The binder covered a mostly helical face of the HTH deoR-type domain-containing protein from the Parcubacteria group, where aliphatic side chains lay exposed between charged and polar ones. Every structure and binding outcome described here was predicted computationally, and none was measured.

Target sequence: MSDIDKKFHEFALKSILFKGRTDWYFCYLKSEKIAHVLLILAERSDIKDREVSYKLAMAAAELPHTFAHFAAGEMDASIVIADIFALLSKVRLATTAGFISKENSPVLLNEYEQLAQRFSLSVHPSPFTSIQDFSVPEIESSENSAERPRLLNNGQRPMEQSLDKGQTKGQVKDINKGHTDRMEKILQFVRNNANSSIKDIASAVKGCSEKTVQRELAVLITQGLIKKVGERRWSVYLAI

Starting binder: SDDEREVDRLIEILRTSKDEDEKDRAAERIVEIVKRTGSRRLYEKVKALPDKNIGPRLVYIYLEITD

Folding the sequences together gives this model.
Amino acid sequence: MSDIDKKFHEFALKSILFKGRTDWYFCYLKSEKIAHVLLILAERSDIKDREVSYKLAMAAAELPHTFAHFAAGEMDASIVIADIFALLSKVRLATTAGFISKENSPVLLNEYEQLAQRFSLSVHPSPFTSIQDFSVPEIESSENSAERPRLLNNGQRPMEQSLDKGQTKGQVKDINKGHTDRMEKILQFVRNNANSSIKDIASAVKGCSEKTVQRELAVLITQGLIKKVGERRWSVYLAI
Amino acid sequence: SDDEREVDRLIEILRTSKDEDEKDRAAERIVEIVKRTGSRRLYEKVKALPDKNIGPRLVYIYLEITD
């Protein structure tokens, strides 16, 4: 496709279909890119696994179609979000079944979780119903909602409330002897807000610069309490 | 070519190094070379990277070099 044809295609998609909504257009493009990556992974898979891997890639390739129909007014945003959740589940199952490596799986999951979060904010700018609350099942998969220590105000402001009142089971505090108060607040924020960036954490924890947050996260990673996913400037953090 | 030799060297780092920072730098450098050259041959070589030892960098590289 020539450069002129690419620019015309982008203009038509952006202006006509997405009605100038740059945020929706980026979600569409990202979904297409992730599907392409899954196609490459399927092409590399062993012959015995290739059919299942292509089925996953084809399921992922349907998501751009869903975004296009949403942008055209033919689907509710909830259908887009449900399809992203379905893909998250399929990636986890493919990882368990060995079709996706344990090293690649967190990166793919993070991409879809970020997509869901960004899309949800584009249509429902409510911090309390974000996909982020659902995307923490790997960390708090057992009884996150049922084990909230306080009913009042817990989760009303996901960033600040999670730091002070989203305390986990006492087991964590016993294991984390020697943590500073700041470090504990960072750990609790990450536990309650999966896929947090350094900027997210620095905004939520008072008195912490991004550099301080980086240093404290490095200690928590060394202690095995937090996992870093993604590359350098795109890194996000998950509680183990 | 010099670029191909450099990509081959960087791929060997990804395959064998025990230093995670060195592997990160190699992955970033591979992406830079493929984007700069626009070489289909280098793109195809990078798509065929071995899985072992690379970790999350494989998906990172694919995300960066894919249109």

The starting design was a 67-residue minibinder whose fourth helix supplied most of the packing. Its Val59 sat against the target's Asn104, Val107 and Leu108, its Tyr62 against Val37, Ile40, Leu41 and Arg44, and its Leu63 against Lys33, Val37 and Glu111. Target Arg44 also hydrogen-bonded with Tyr62 and the binder backbone at Lys47 and Leu49, and formed a salt bridge with Asp51. Each step substituted binder residues in the running best and was judged against it.

## Step 1: Leu58Met/Tyr60Phe/Leu63Ala

With these three substitutions in helix 4, the binder was less likely to bind, by the model. Leu58 had only grazed the target's Leu41, Arg44 and Asn104, and Tyr60 had held no consistent contact, whereas Leu63 had been well packed. The variant could not be placed reliably. Shortening Leu63 to alanine removed hydrophobic surface and was the natural suspect, although the other substitutions could have contributed.

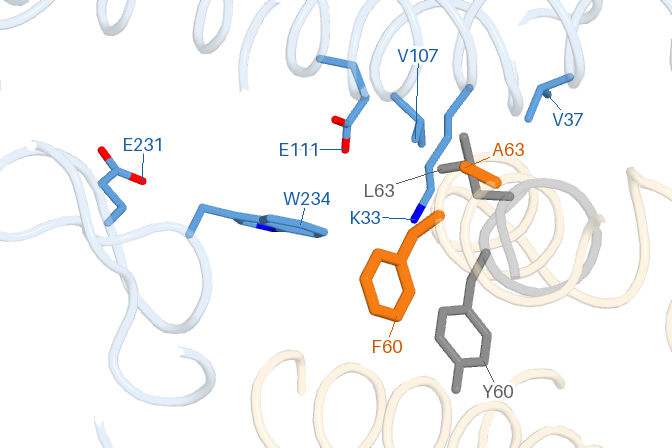
Leu63Ala and Tyr60Phe near target Lys33, Val37, Val107 and Glu111, with old side chains in gray, new ones in orange and target residues in blue. These views use one predicted model apiece and draw its polar contacts as dashes; some don't hold up in repeat predictions, and the text doesn't count them.

## Step 2: Leu49Ser/Leu58Val

This pair left predicted binding essentially unchanged. Serine at loop position 49 kept the hydrogen bond to target Arg44, as one might expect for a bond made through the backbone. The shorter Val58 gave up leucine's marginal contacts, while binder Glu64 gained packing and a salt bridge with target Arg233. Neither leucine appeared indispensable, but the starting design remained the running best.

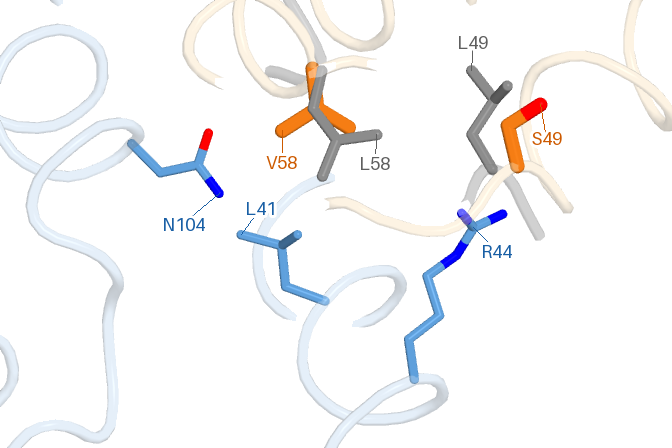
Leu49Ser and Leu58Val with target Leu41, Arg44 and Asn104.

## Step 3: Lys47Glu/Tyr60His

The variant carrying these substitutions was a poorer predicted binder. Lys47, in helix 3, had packed against target Ile40 and bonded to Arg44 through its backbone, while Tyr60 had no persistent partner. Glutamate reversed the charge at 47 and offered a shorter aliphatic stretch, which may have suited Ile40 less well. With no dependable pose for the variant, the two effects could not be separated.

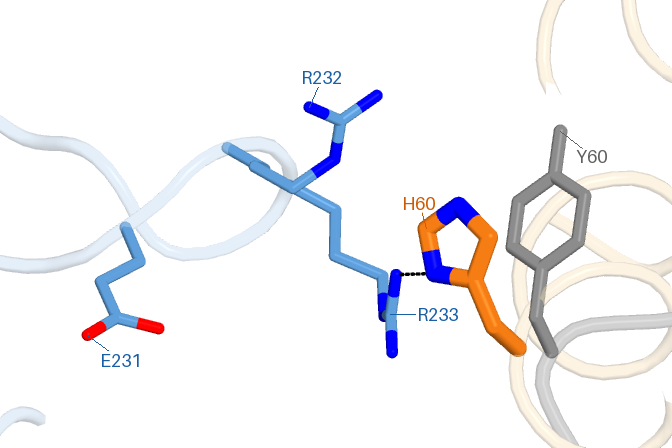
Tyr60His with target Glu231, Arg232 and Arg233.

## Step 4: Arg57Gly

Replacing Arg57 with glycine weakened the modelled interaction and left the binder's placement uncertain. The arginine had made no regular contact with the target, so the contacts did not explain the loss. Glycine is a poor helix former, however, and may have loosened helix 4, which presented the main packing residues.

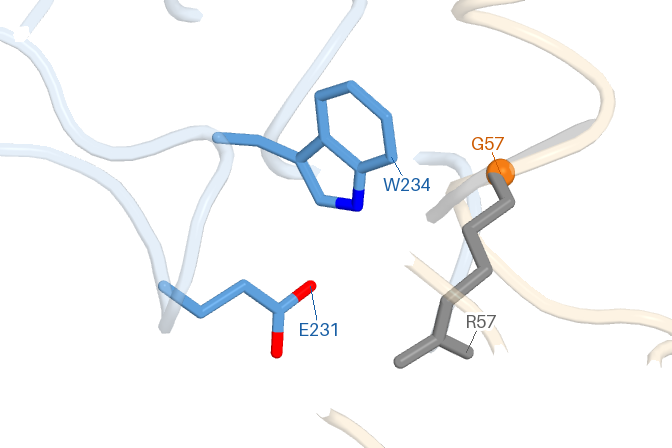
Arg57Gly with target Glu231 and Trp234.

## Step 5: Leu63Gln

Glutamine at 63 was expected to reduce affinity. Leucine there had rested against target Val37 and the side chains of Lys33 and Glu111, and without it no convincing pose emerged. Glutamine is comparable in size but ends in an amide that is costly to bury without hydrogen-bond partners. Together with the alanine variant in step 1, this suggested that the site needed hydrophobic bulk.

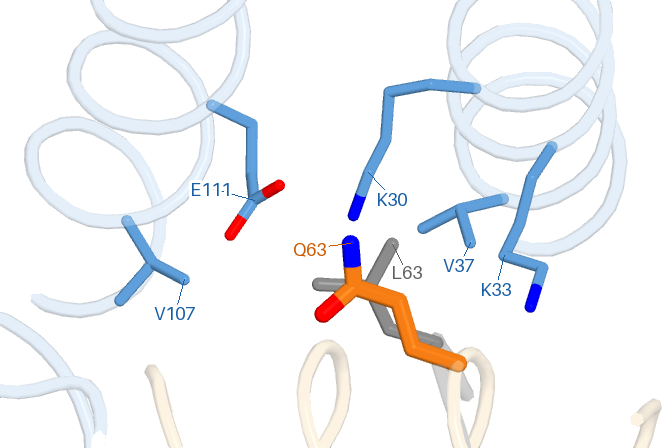
Leu63Gln, with the variant laid onto the earlier design's pose, beside target Lys33, Val37, Val107 and Glu111.

## Step 6: Leu49Met

Methionine at 49 gave a far better predicted binder, which became the running best. Both old and new residues made the same backbone hydrogen bond to target Arg44, so the contacts did not account for the gain. The longer, more flexible side chain may have settled the loop in a shape that suited Arg44, but that was conjecture.

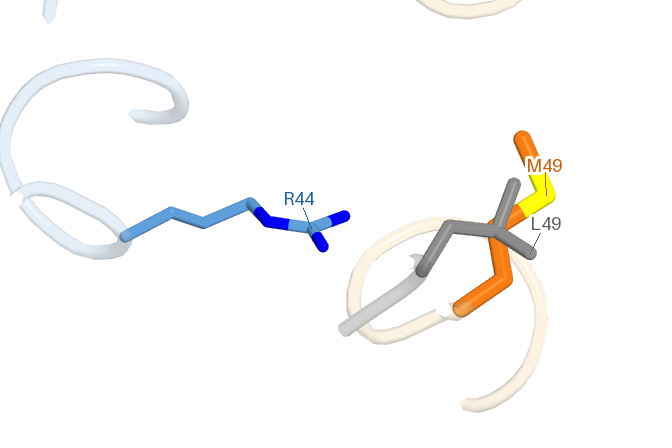
Leu49Met with target Arg44.

## Step 7: Glu28Tyr/Leu58Thr

The modelled interaction became much weaker with this pair. In the running best, Glu28 of helix 2 had formed a salt bridge with target Arg233. Tyrosine still packed against that arginine and hydrogen-bonded to it, but offered no countercharge. Thr58, like the leucine before it, stayed at the fringe of the interface.

Elsewhere, binder Ala48 gained a backbone bond to target Arg44, but Asp51 lost its salt bridge there and binder Glu20 came away from target Arg232. Lost charge pairing was a plausible cause, as was placing a β-branched threonine within helix 4.

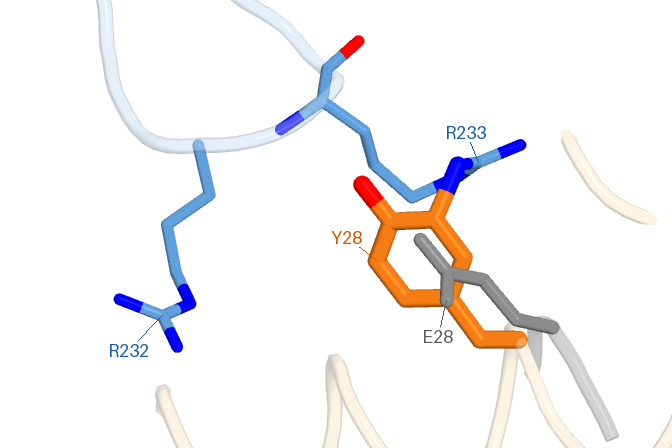
Glu28Tyr with target Arg232 and Arg233.

## Step 8: Asp21Tyr/Arg57Lys

These substitutions made the design less likely to bind, by the model. Asp21, in helix 2, had been paired with target Arg232, and Arg57 had by now been resting on target Trp234. Neither replacement kept a lasting contact. The binder's Glu20 lost its packing on Arg232, Glu28 its salt bridge with Arg233, and Pro56 its contact with Trp234. Although Val59 picked up target Leu41, the binder seemed to have loosened its hold on the basic segment around Arg232.

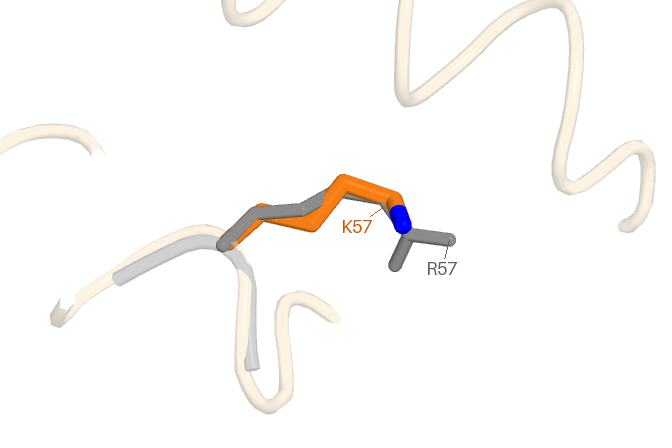
Arg57Lys, with the old binder laid onto the new pose and no target residue close enough to be drawn.

## Step 9: Asn53Gly/Thr66Val

This combination was expected to enhance affinity, and both substitutions were carried forward with Met49. Loop position 53 stayed clear of the target with either residue. In the binder's tail, Thr66 had packed only on target His36, whereas valine packed on both His36 and Lys33 and made a backbone hydrogen bond to the latter. Binder Glu28 gained a salt bridge with target Lys199, although the links from Lys47 and Asp51 to Arg44 lapsed.

Valine has threonine's shape with a methyl in place of the hydroxyl, which plausibly suited the aliphatic stem of Lys33. Glycine might equally have eased its loop's turn, so neither could take sole credit.

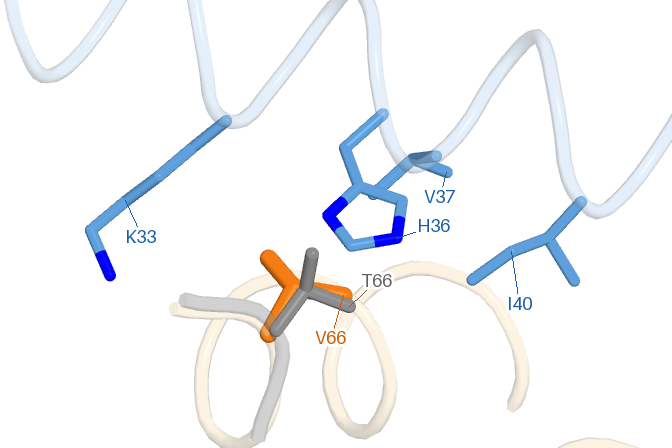
Thr66Val with target Lys33, His36, Val37 and Ile40.

## Step 10: Glu28Arg/Lys47Met

The result was a much poorer predicted binder. Glu28 had paired with target Lys199 and Arg233, and arginine in its place found no stable partner. The binder's Asp21 and Asp24 also lost their salt bridges to Arg232. Met47, by contrast, kept the packing on target Ile40 and restored the backbone bond to Arg44. This pointed toward the charge reversal at 28, since the basic patch would tend to repel an arginine.

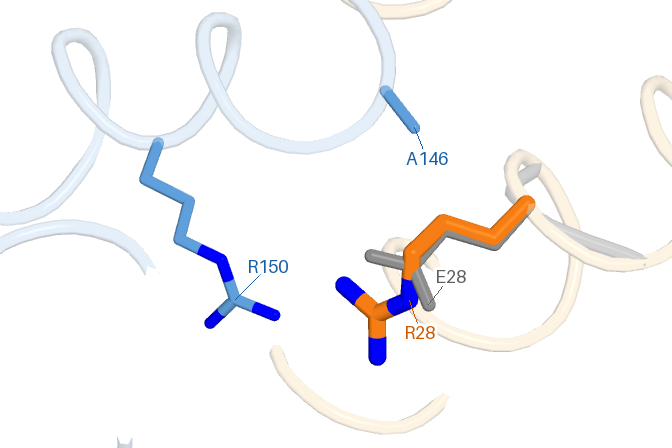
Glu28Arg, with the old binder laid onto the new pose, beside target Ala146 and Arg150.

## Step 11: Val66Ile

This substitution alone was expected to reduce affinity sharply. Isoleucine packed against the target's His36, Val37 and Ile40, but gave up valine's packing and backbone hydrogen bond with Lys33. The extra methylene apparently did not fit the same seat and redirected the tail. More hydrophobic surface seemed to be no substitute for that fit.

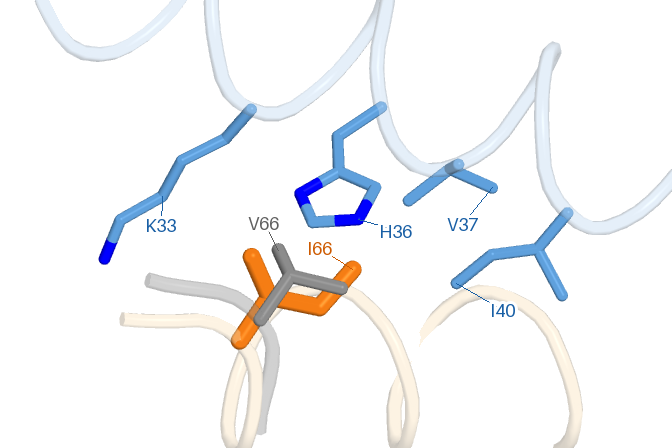
Val66Ile with target Lys33, His36, Val37 and Ile40.

## Step 12: Glu28Gln/Lys47Ser/Arg57Tyr

By the model, this variant was far less likely to bind, and its pose shifted. Gln28 kept none of glutamate's contacts with target Lys199 and Arg233. Ser47 made a backbone bond to target Arg44 but no longer packed on Ile40. Tyr57 removed a positive charge near target Arg232, yet lost the contact with Trp234. Binder Val66 also let go of its bond to Lys33. Blame could not be apportioned, though removing the negative charge at 28 had again accompanied a large predicted loss.

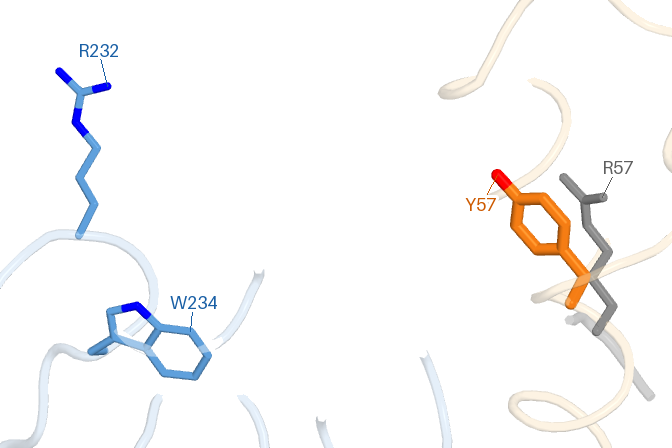
Arg57Tyr with target Arg232 and Trp234.

## Step 13: Asp51Lys/Val66Thr/Asp67Ser

Together these weakened the modelled interaction greatly, leaving no trustworthy pose. In the running best, Asp51 had only brushed target Arg44 and Asn104, and Asp67 had only brushed Lys33 and His36. Lysine at 51 would have brought a like charge toward Arg44, while threonine at 66 returned a hydroxyl to the spot where valine had packed well. Either could have been costly.

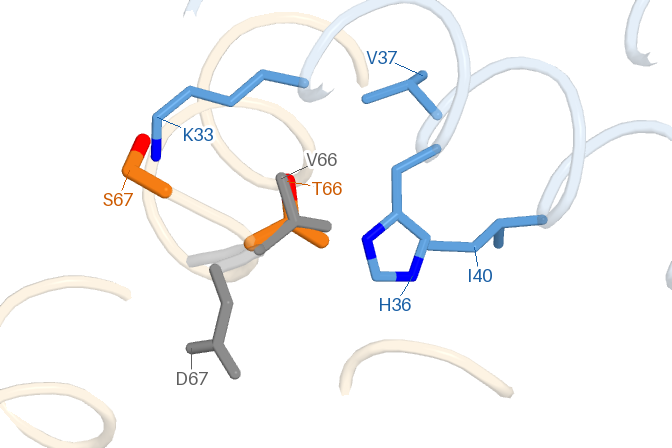
Val66Thr and Asp67Ser, with the variant laid onto the earlier design's pose, beside target Lys33, His36, Val37 and Ile40.

## Step 14: Val31Ile/Arg57Leu

The modelled interaction grew stronger, and this variant took over as the running best. Position 31, in helix 2, made no sustained target contact before or after. Arg57 had packed on target Trp234 but sat close to the like charge of Arg232, whereas leucine packed on Arg233. Target Arg44 regained its backbone bond with Lys47 and its salt bridge with Asp51, which now also packed against it.

Relief of repulsion could not be the whole explanation, since the glycine and tyrosine variants had also removed the charge. Leucine may have combined neutrality with good helix propensity and a suitable shape, and Ile31 may have helped within the binder.

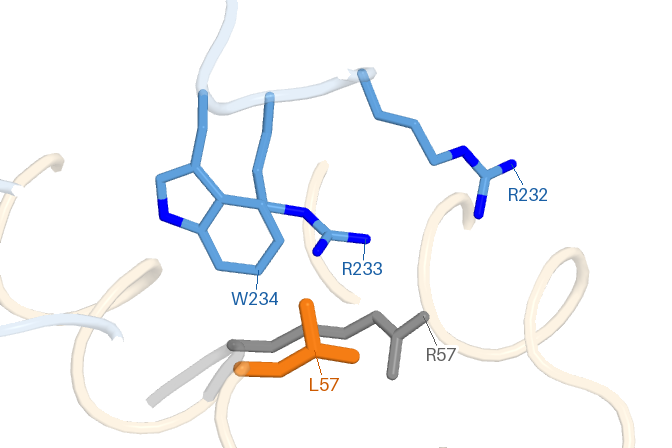
Arg57Leu with target Arg232, Arg233 and Trp234.

## Step 15: Asp24Gln/Glu28Asp/Asp67Asn

These three substitutions produced a better predicted binder and were kept. Gln24, in helix 2, abandoned aspartate's salt bridges to target Arg232 and Arg233. The shorter Asp28 stayed acidic and paired with Arg232, where glutamate had paired with Lys199. Asn67 remained peripheral. The binder also lost the contacts from Asp21 to Arg232, Leu57 to Arg233 and Tyr60 to Lys199. The contacts therefore gave no clear reason for the gain, though a well-placed acid may have mattered more than an abundance of salt bridges.

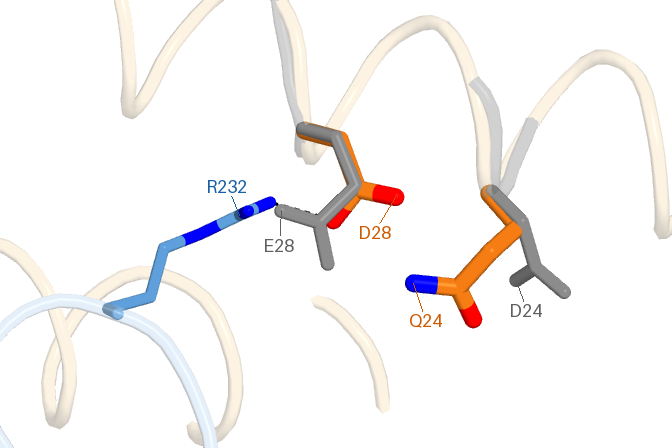
Asp24Gln and Glu28Asp, with the old binder laid onto the new pose, beside target Arg232.

## The resulting design

The design from step 15 was the best overall, a far better predicted binder than the start, with a confidently modelled interface. It carried Asp24Gln/Glu28Asp/Val31Ile/Leu49Met/Asn53Gly/Arg57Leu/Thr66Val/Asp67Asn.

Final binder: SDDEREVDRLIEILRTSKDEDEKQRAADRIIEIVKRTGSRRLYEKVKAMPDKGIGPLLVYIYLEIVN

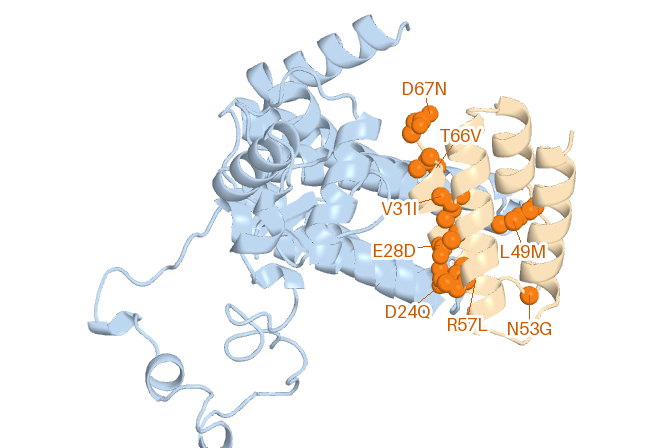
The whole final complex, with the target in pale blue, the binder in pale orange and side chains that differ from the start as orange spheres.

## What the target wanted

The predictions favored a largely hydrophobic face on binder helix 4: Val59 against the target's Asn104, Val107 and Leu108, Tyr62 against Val37, Ile40 and Leu41, and Leu63 against Ile34, Val37 and Glu111, with Pro56 on Glu103. Of these, only Leu63 was varied. A compact valine at 66 completed the packing on Lys33, His36 and Val37.

Around target Arg44, the preferred models combined Tyr62's hydrogen bond, backbone bonds from 47 and 49, and an acid at 51. Methionine was strongly favored at 49, and a long side chain at 47 reached target Ile40. Toward the basic patch around target Arg232, the better designs kept an acid at 28 and, later, leucine at 57.

The predictions argued against glutamine at 63, isoleucine at 66 and glycine at 57. Less certainly, because these came in combinations, they also disfavored alanine at 63, a neutral or positive residue at 28, and lysine at 51.